# Antibody loops against a DUF1871 protein

The surface covered by this antibody Fv joins the target's N-terminal helical region, its C-terminal end and a loop from the middle of the chain. The target is a DUF1871 domain-containing protein from Enterobacterales.

Target sequence: MNDAIMREKVRYILLHEWDPIGVSELTEAQDEYDSYVQPMCEIINQGKDATEIYSYLCWIVNDYMCLDIDEETNRIVASKLSMLH

Starting design: VH: EVQLVQSGGGLVKPGGSLRLSCAASGITLSDNYMSWVRQAPGKGLEWVSVINTGGNTAYADSVKGRFTISRDNSKNTLYLQMNSLRAEDTAVYYCARIDNESDTSDYFDYWGQGTLVTVSS VL: DIQMTQSPSSLSASVGDRVTITCRASQSILNFLNWYQQKPGKAPKLLIYAASNLQSGVPSRFSGSGSETEFTLTISSLHPDDFATYYCQQSLDLASLTFGQGTKVEIK

Modelled complex:
Amino acid sequence: MNDAIMREKVRYILLHEWDPIGVSELTEAQDEYDSYVQPMCEIINQGKDATEIYSYLCWIVNDYMCLDIDEETNRIVASKLSMLH
Amino acid sequence: EVQLVQSGGGLVKPGGSLRLSCAASGITLSDNYMSWVRQAPGKGLEWVSVINTGGNTAYADSVKGRFTISRDNSKNTLYLQMNSLRAEDTAVYYCARIDNESDTSDYFDYWGQGTLVTVSS
Amino acid sequence: DIQMTQSPSSLSASVGDRVTITCRASQSILNFLNWYQQKPGKAPKLLIYAASNLQSGVPSRFSGSGSETEFTLTISSLHPDDFATYYCQQSLDLASLTFGQGTKVEIK
């Protein structure tokens, strides 16, 4: 997949489908998850599966953001991201 | 020149099994996204399954748990194992490549000739 | 899953008519929308990718527009070769590659 296309899809998915903070509709917060885009693209390019990406999303939400995990959302998002490789 | 040559279709009773094959030339299957798409007689296209370059798979809800997509890299051949077949699985099955190196989009660019599967009591 | 809804399901038209087919996505798919043409007994053929890009070898009477949730395929002046079934397909979610139901274009 073209790197720019992957980044665009990842950025969209993280903001509008993952969105653990709940800021996707706030005009001033559209860049909230941009720091995760490149690390996620690197994980996808390594060929990580949905289970591995799910674990990474859960680590970000729980350990880094200190929020409760929405497991169903993280599984769906991980499945979508894993197919971008 | 890319070619996808399909085989393995036919008539099967409900509850039966069938394996479809798609032999590729001009591409290496493990370097490509490969998919199965089906079309019931007189109906529209229905995506069935995909396998990506990393071996990750996805399935339509209507076939999940019954169908398995796989590939044999040594034979450069894609498979669809279909178990617990139902009358509603009757369709022409296409294997297809998804172009994943486009600078603008992913799309189905090469298709097999189609294989008819008939599930009849 | 992203549902793709085409309208109309079928239409009758004459050679030379302008034909417009609409595709609606159940959520935003940005511009990740493809259009295919299919004739009886044959595999589908790509016409338009990324909402508006004409595939090489496709006549310029075909065009695509739209973004987010609403997309159109337009045939500016229908030719006899254009009587076929047309499908939209989203490529945002590669874990569930969904097609529209199809639009059959028939001779009037």
């Amino acid at each position: 997949m073209n790197d720019a296309i992957m980044r665009e899809k990842v950025r969209y998915i993280l903001l509008h489908e993952w969105d653990p903070i709940g800021v996707s509709e706030l005009t001033e917060a559209q860049d909230e998850y941009d720091s995760y885009v490149q690390p996620m693209c690197e994980i996808i390019n390594q060929g990580k599966d949905a289970t591995e990406i799910y674990s990474y999303l859960c680590w970000i939400v729980n350990d880094y953001m200190c929020l409760d995990i929405d497991e169903e959302t993280n599984r769906i998002v991980a499945s979508k991201l894993s197919m971008l490789h | 020149e890319v070619q996808l040559v399909q085989s393995g279709g036919g008539l099967v009773k409900p509850g039966g099994s069938l394996r479809l094959s798609c032999a590729a030339s001009g591409i290496t299957l493990s370097d490509n996204y490969m998919s199965w798409v089906r079309q019931a007689p007189g109906k529209g296209l229905e995506w069935v399954s995909v396998i990506n370059t990393g071996g990750n798979t996805a399935y339509a809800d209507s076939v999940k748990g019954r169908f398995t997509i796989s590939r044999d890299n040594s034979k450069n051949t894609l498979y669809l194992q279909m178990n617990s077949l139902r009358a509603e699985d009757t369709a022409v099955y296409y294997c297809a490549r998804i172009d994943n190196e486009s600078d603008t989009s992913d799309y189905f660019d090469y298709w097999g000739q189609g294989t008819l599967v008939t599930v009849s009591s | 899953d992203i549902q793709m809804t085409q309208s109309p399901s079928s239409l009758s038209a004459s050679v030379g008519d302008r034909v417009t087919i609409t595709c609606r996505a159940s959520q935003s798919i940005l511009n990740f929308l493809n259009w295919y043409q299919q004739k009886p007994g044959k595999a589908p053929k790509l016409l338009i990718y990324a909402a508006s890009n004409l595939q090489s070898g496709v006549p310029s009477r075909f065009s695509g527009s739209g973004s987010e949730t609403e997309f159109t395929l337009t045939i500016s002046s229908l030719h006899p070769d254009d009587f076929a079934t047309y499908y939209c397909q989203q490529s945002l979610d590669l874990a569930s590659l969904t097609f529209g139901q199809g639009t059959k274009v028939e001779i009037k």

All structures and binding outcomes here were computed, not measured. Numbering runs sequentially along each chain. Binder residues are marked heavy or light, and unmarked residues belong to the target.

## The target's tail and first helix

The first candidate was heavy Y33R/A58D. The tyrosine had hydrogen-bonded to the backbone of M83, L84 and H85 and lay against M83 and H85, while the alanine touched M83. With these changes, the complex was predicted to form far less readily. No reliable pose emerged, perhaps because two charges suited the greasy methionine poorly.

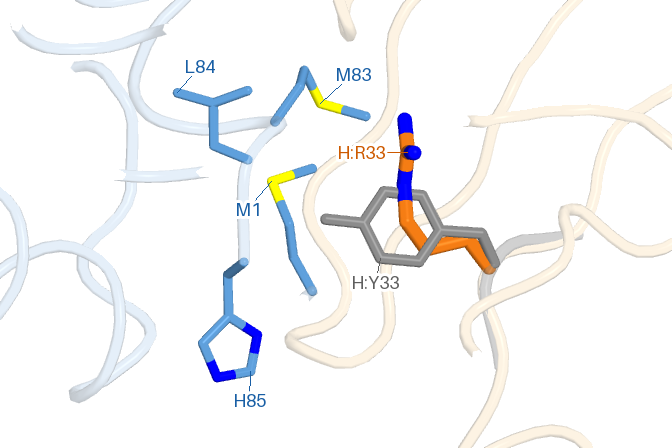
Heavy Y33R, overlaid on the earlier pose near M1, M83, L84 and H85, with the old side chain gray, the new one orange and the target blue. These views use one predicted model apiece and draw its polar contacts as dashes; only those that persist from model to model count as bonds in the text.

Next, heavy T104I joined light F32L. The threonine had grazed I5, and the phenylalanine had covered I5, E8 and K9. This variant was expected to bind less avidly than the starting design. The isoleucine still only grazed I5, and the leucine reached just K9, suggesting that the broad ring covered this helix better.

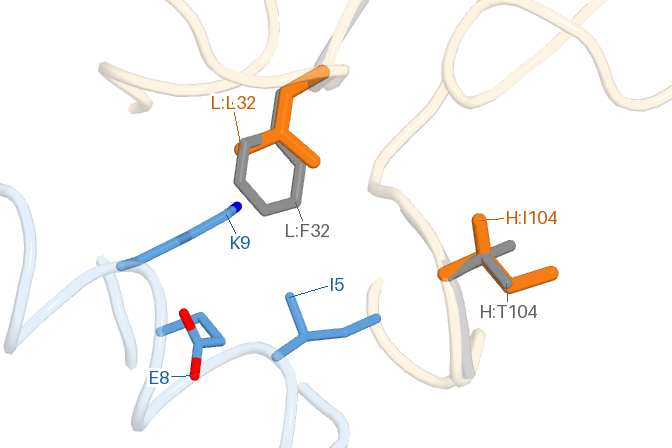
Light F32L and heavy T104I beside I5, E8 and K9.

Heavy D103G came with light Q27N. The aspartate had brushed N2 and I5, and the glutamine had hydrogen-bonded to E17. The pair rendered the binder less potent in the prediction. Glycine kept the faint contacts, while asparagine, one carbon shorter than glutamine, lost the bond and merely brushed Y12.

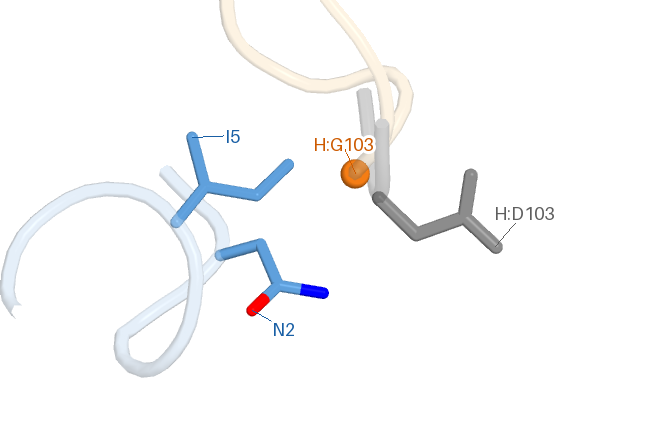
Heavy D103G beside N2 and I5.

Heavy Y33S with light D93S replaced both the tyrosine holding the tail and an aspartate resting on K80. The modelled interface was far less stable, with no dependable pose. Serine could hardly match the tyrosine's reach, although both tyrosine replacements came with a second change that may have shared the blame.

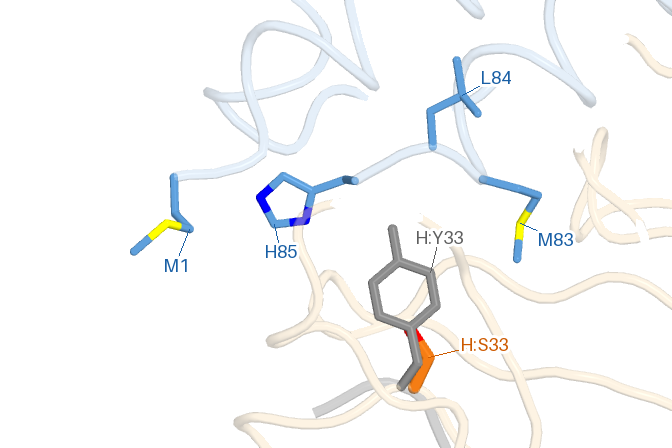
Heavy Y33S with M1, M83, L84 and H85.

## Heavy CDR-H2 and CDR-H3

In heavy G54H/N100I, the glycine had been in faint contact with H85, and the asparagine with M1 and N2. Relative to the starting design, this was a better predicted binder, and both changes were carried forward. The histidine settled against G47, the isoleucine against H85, and light A95 met M83. Filling loosely occupied edges probably helped.

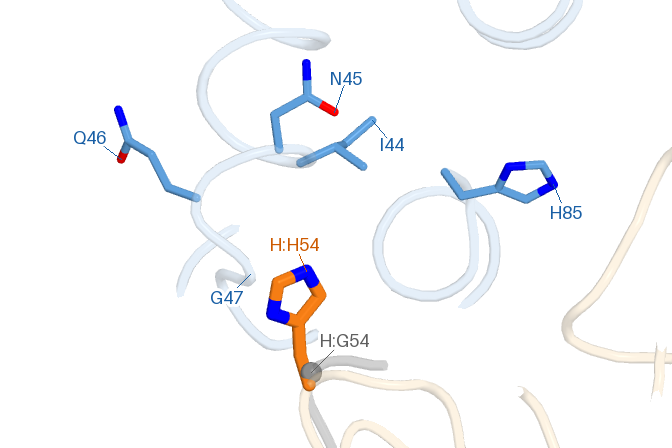
Heavy G54H near I44, N45, Q46, G47 and H85.

Heavy N52S/E101W changed an asparagine that bonded to the S82 backbone and leaned on M83, plus a glutamate with no lasting contact. In a word, the forecast was worse. Tryptophan reached M1, but serine only skimmed M83 and H85, and heavy Y33 and light L94 lost contacts with L84. The new contact apparently could not offset a looser hold on the tail.

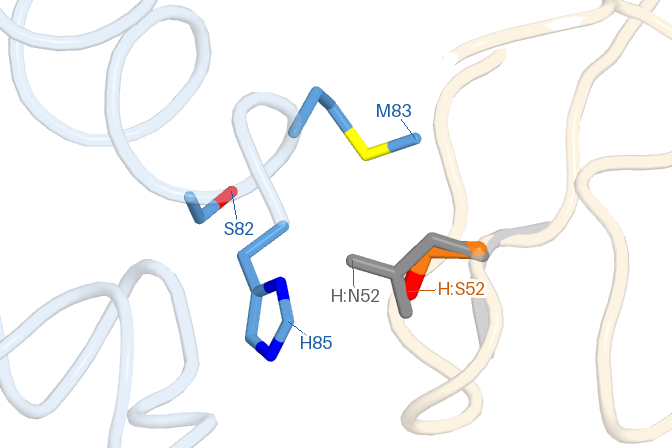
Heavy N52S beside S82, M83 and H85.

Heavy T57D/E101R paired that same glutamate with a threonine that hardly touched M83. After these changes, the modelled complex formed less readily. Neither position altered its contacts, and heavy N52 even gained a bond to the H85 backbone, so the contacts did not explain the result.

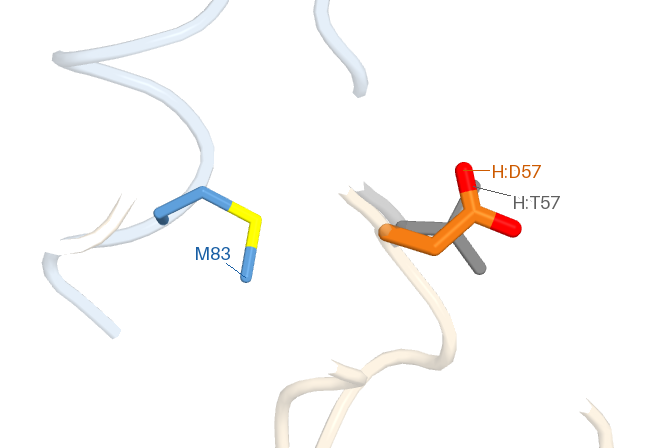
Heavy T57D beside M83.

Heavy N56S/D106N altered two well-connected residues. The asparagine had bonded to the backbones of K48 and S82 and rested on D49; the aspartate had formed a salt bridge with K9 and bonded to H85. The variant was expected to bind less avidly than the best design so far. Serine no longer spanned the two backbones, and the new asparagine kept only a hydrogen bond to K9. Lost reach and lost charge were both plausible causes.

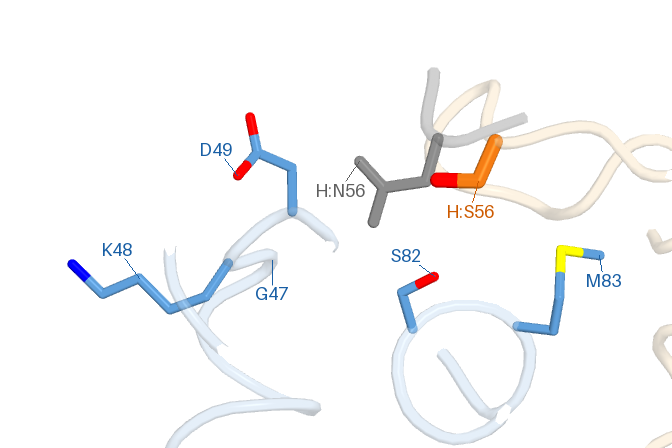
Heavy N56S among G47, K48, D49, S82 and M83.

Heavy I100L/E101R exchanged the isoleucine lying against H85 and, again, the noncontacting glutamate. This rendered the binder less potent in the model. Leucine shifted to M1, adding a backbone hydrogen bond, while arginine found no steady partner. Leaving H85 may have mattered, but so may replacing the glutamate, since every candidate that did so fell behind.

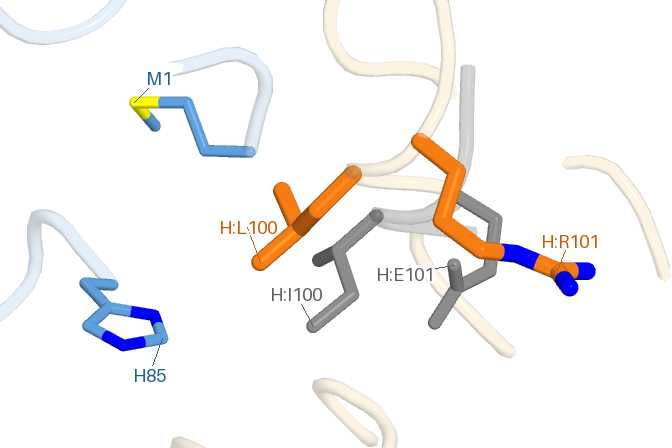
Heavy I100L/E101R near M1 and H85.

## Light CDR-L3 and the lysine patch

Light L92S/D93G removed a leucine lying on K9 and Y12 and an aspartate that by then formed a salt bridge with K80. The predicted interface was far less stable, and its pose was uncertain. The smaller residues presumably gave up both surface coverage and charge pairing, and glycine may have loosened the loop.

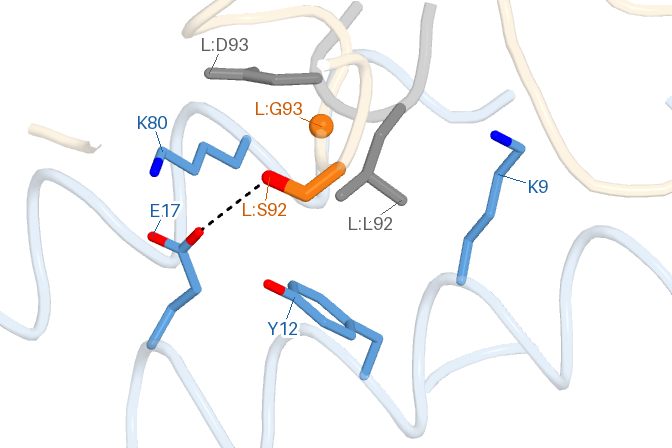
Light L92S/D93G with K9, Y12, E17 and K80.

In light S91R/A95V, the serine's backbone had bonded to K9 and the alanine had touched M83. Compared with the best design so far, this was a much poorer predicted binder. The model could not place it with confidence. Arginine may have repelled K9, or the larger side chains may have crowded the interface.

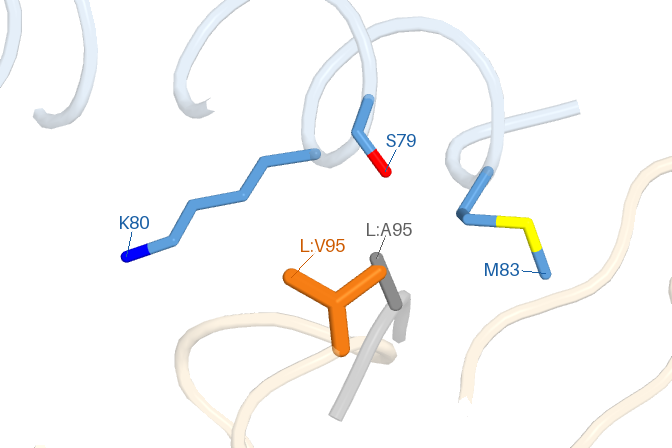
Light A95V with S79, K80 and M83.

Heavy D106E accompanied light S28V. The aspartate had engaged K9 and H85, while the serine lay against Y12 and bonded to it through its backbone. The one-word prediction was better, and both changes were kept. Glutamate preserved the K9 salt bridge, and valine preserved both Y12 contacts. Longer reach or a more hydrophobic neighbor for the ring may have helped, though no new contact showed which.

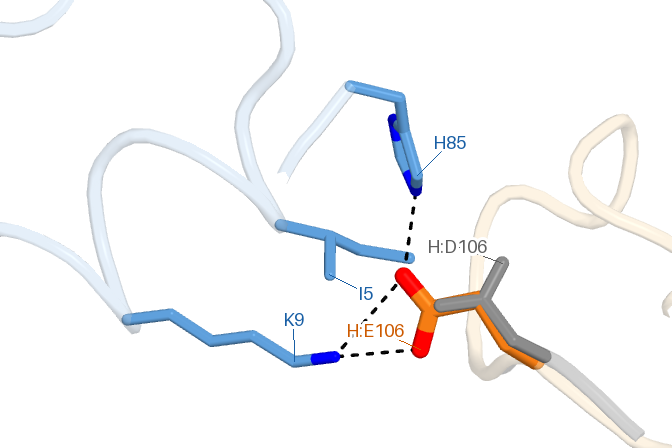
Heavy D106E near I5, K9 and H85.

Heavy D99S with light L92E replaced an aspartate lacking steady contacts and the leucine on Y12. With these changes, the complex was predicted to form more readily, and this became the best design so far. Serine stayed clear of the target, while glutamate formed a salt bridge with K80 despite approaching the like-charged E17. Heavy D103 gained contact with I5 and light A95 with S79, as light Q27 lost its E17 bond, heavy Y33 its H85 bond and heavy A58 its M83 contact. The salt bridge plausibly outweighed these costs, though the serine's share was unknown.

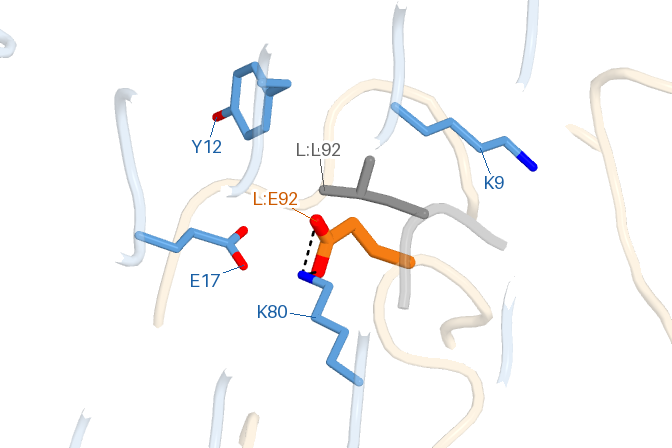
Light L92E among K9, Y12, E17 and K80.

## Around the C-terminal methionine and histidine

Heavy E106P with light L94I changed the glutamate, now engaging both K9 and H85, and a leucine on M83. This variant was expected to bind far less avidly. Isoleucine still met M83, but proline made no steady contact and heavy I100 left H85. Proline both removes the charge and constrains the backbone, which may have disrupted CDR-H3.

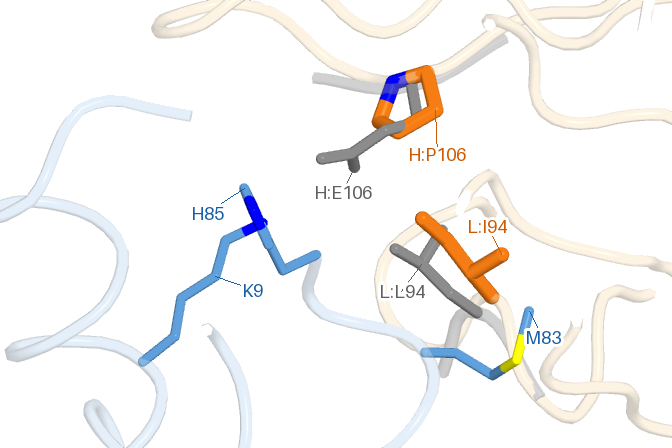
Heavy E106P and light L94I near K9, M83 and H85.

Heavy I51K with light L94F replaced an isoleucine grazing M83 and the same leucine. The pair left the binder far less potent in the prediction. Phenylalanine kept the M83 contact and lysine had no steady one, so the contacts explained little. A charge at this usually buried heavy-chain position may have disturbed CDR-H2, or the ring may have fitted poorly.

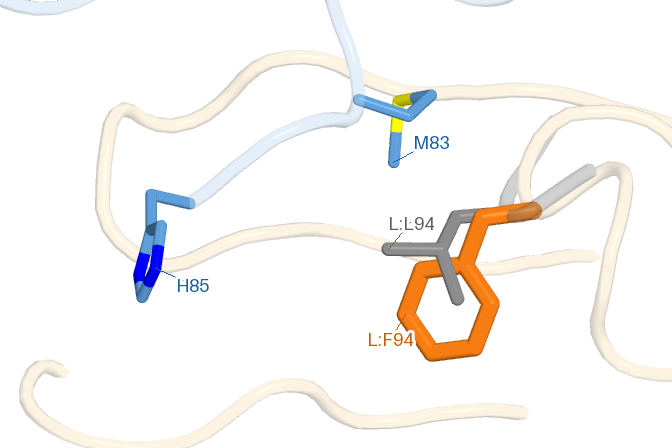
Light L94F beside M83 and H85.

Heavy N56L/I100T changed the asparagine linking the K48 and S82 backbones and the isoleucine on H85. The computed interface was far less stable. Leucine lay against D49 and S82, but its side chain could not hydrogen-bond, and threonine only brushed M1 and N2. Heavy N52 also traded its S82 bond for one to H85. As with serine earlier, losing the bridging amide probably contributed.

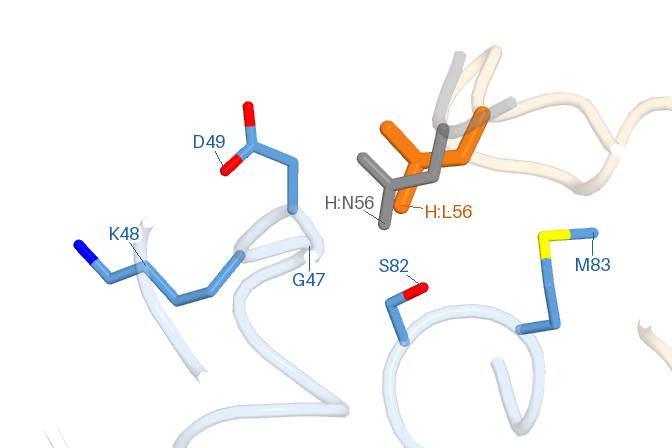
Heavy N56L among G47, K48, D49, S82 and M83.

## What the target asks of a binder

The best design overall carried heavy G54H/D99S/N100I/D106E and light S28V/L92E. It was predicted to bind far better than the start, with a confidently modelled interface.

Final design: VH: EVQLVQSGGGLVKPGGSLRLSCAASGITLSDNYMSWVRQAPGKGLEWVSVINTHGNTAYADSVKGRFTISRDNSKNTLYLQMNSLRAEDTAVYYCARISIESDTSEYFDYWGQGTLVTVSS VL: DIQMTQSPSSLSASVGDRVTITCRASQVILNFLNWYQQKPGKAPKLLIYAASNLQSGVPSRFSGSGSETEFTLTISSLHPDDFATYYCQQSEDLASLTFGQGTKVEIK

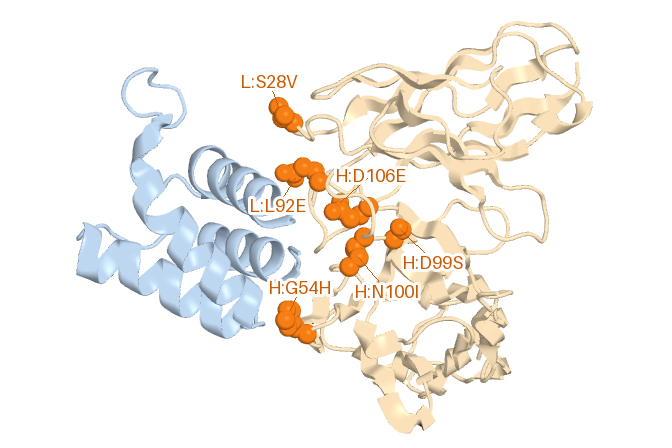
The final complex, with the target pale blue, the binder pale orange and the changed side chains as orange spheres.

Because changes came in pairs, individual preferences remain inferences. The predictions favor holding the target's tail with heavy Y33 and with amides at heavy N52 and N56, which bond to exposed backbone. They favor nonpolar company for M83 from heavy V50 and light L94, with heavy I100 against H85 and heavy H54 against G47. The lysines appear to want acids: heavy E106 for K9, and light E92 and D93 for K80.

The predictions argue against shortening the hydrogen-bonding side chains, shrinking light F32, removing the acid facing K9, or introducing positive charge near that lysine or M83.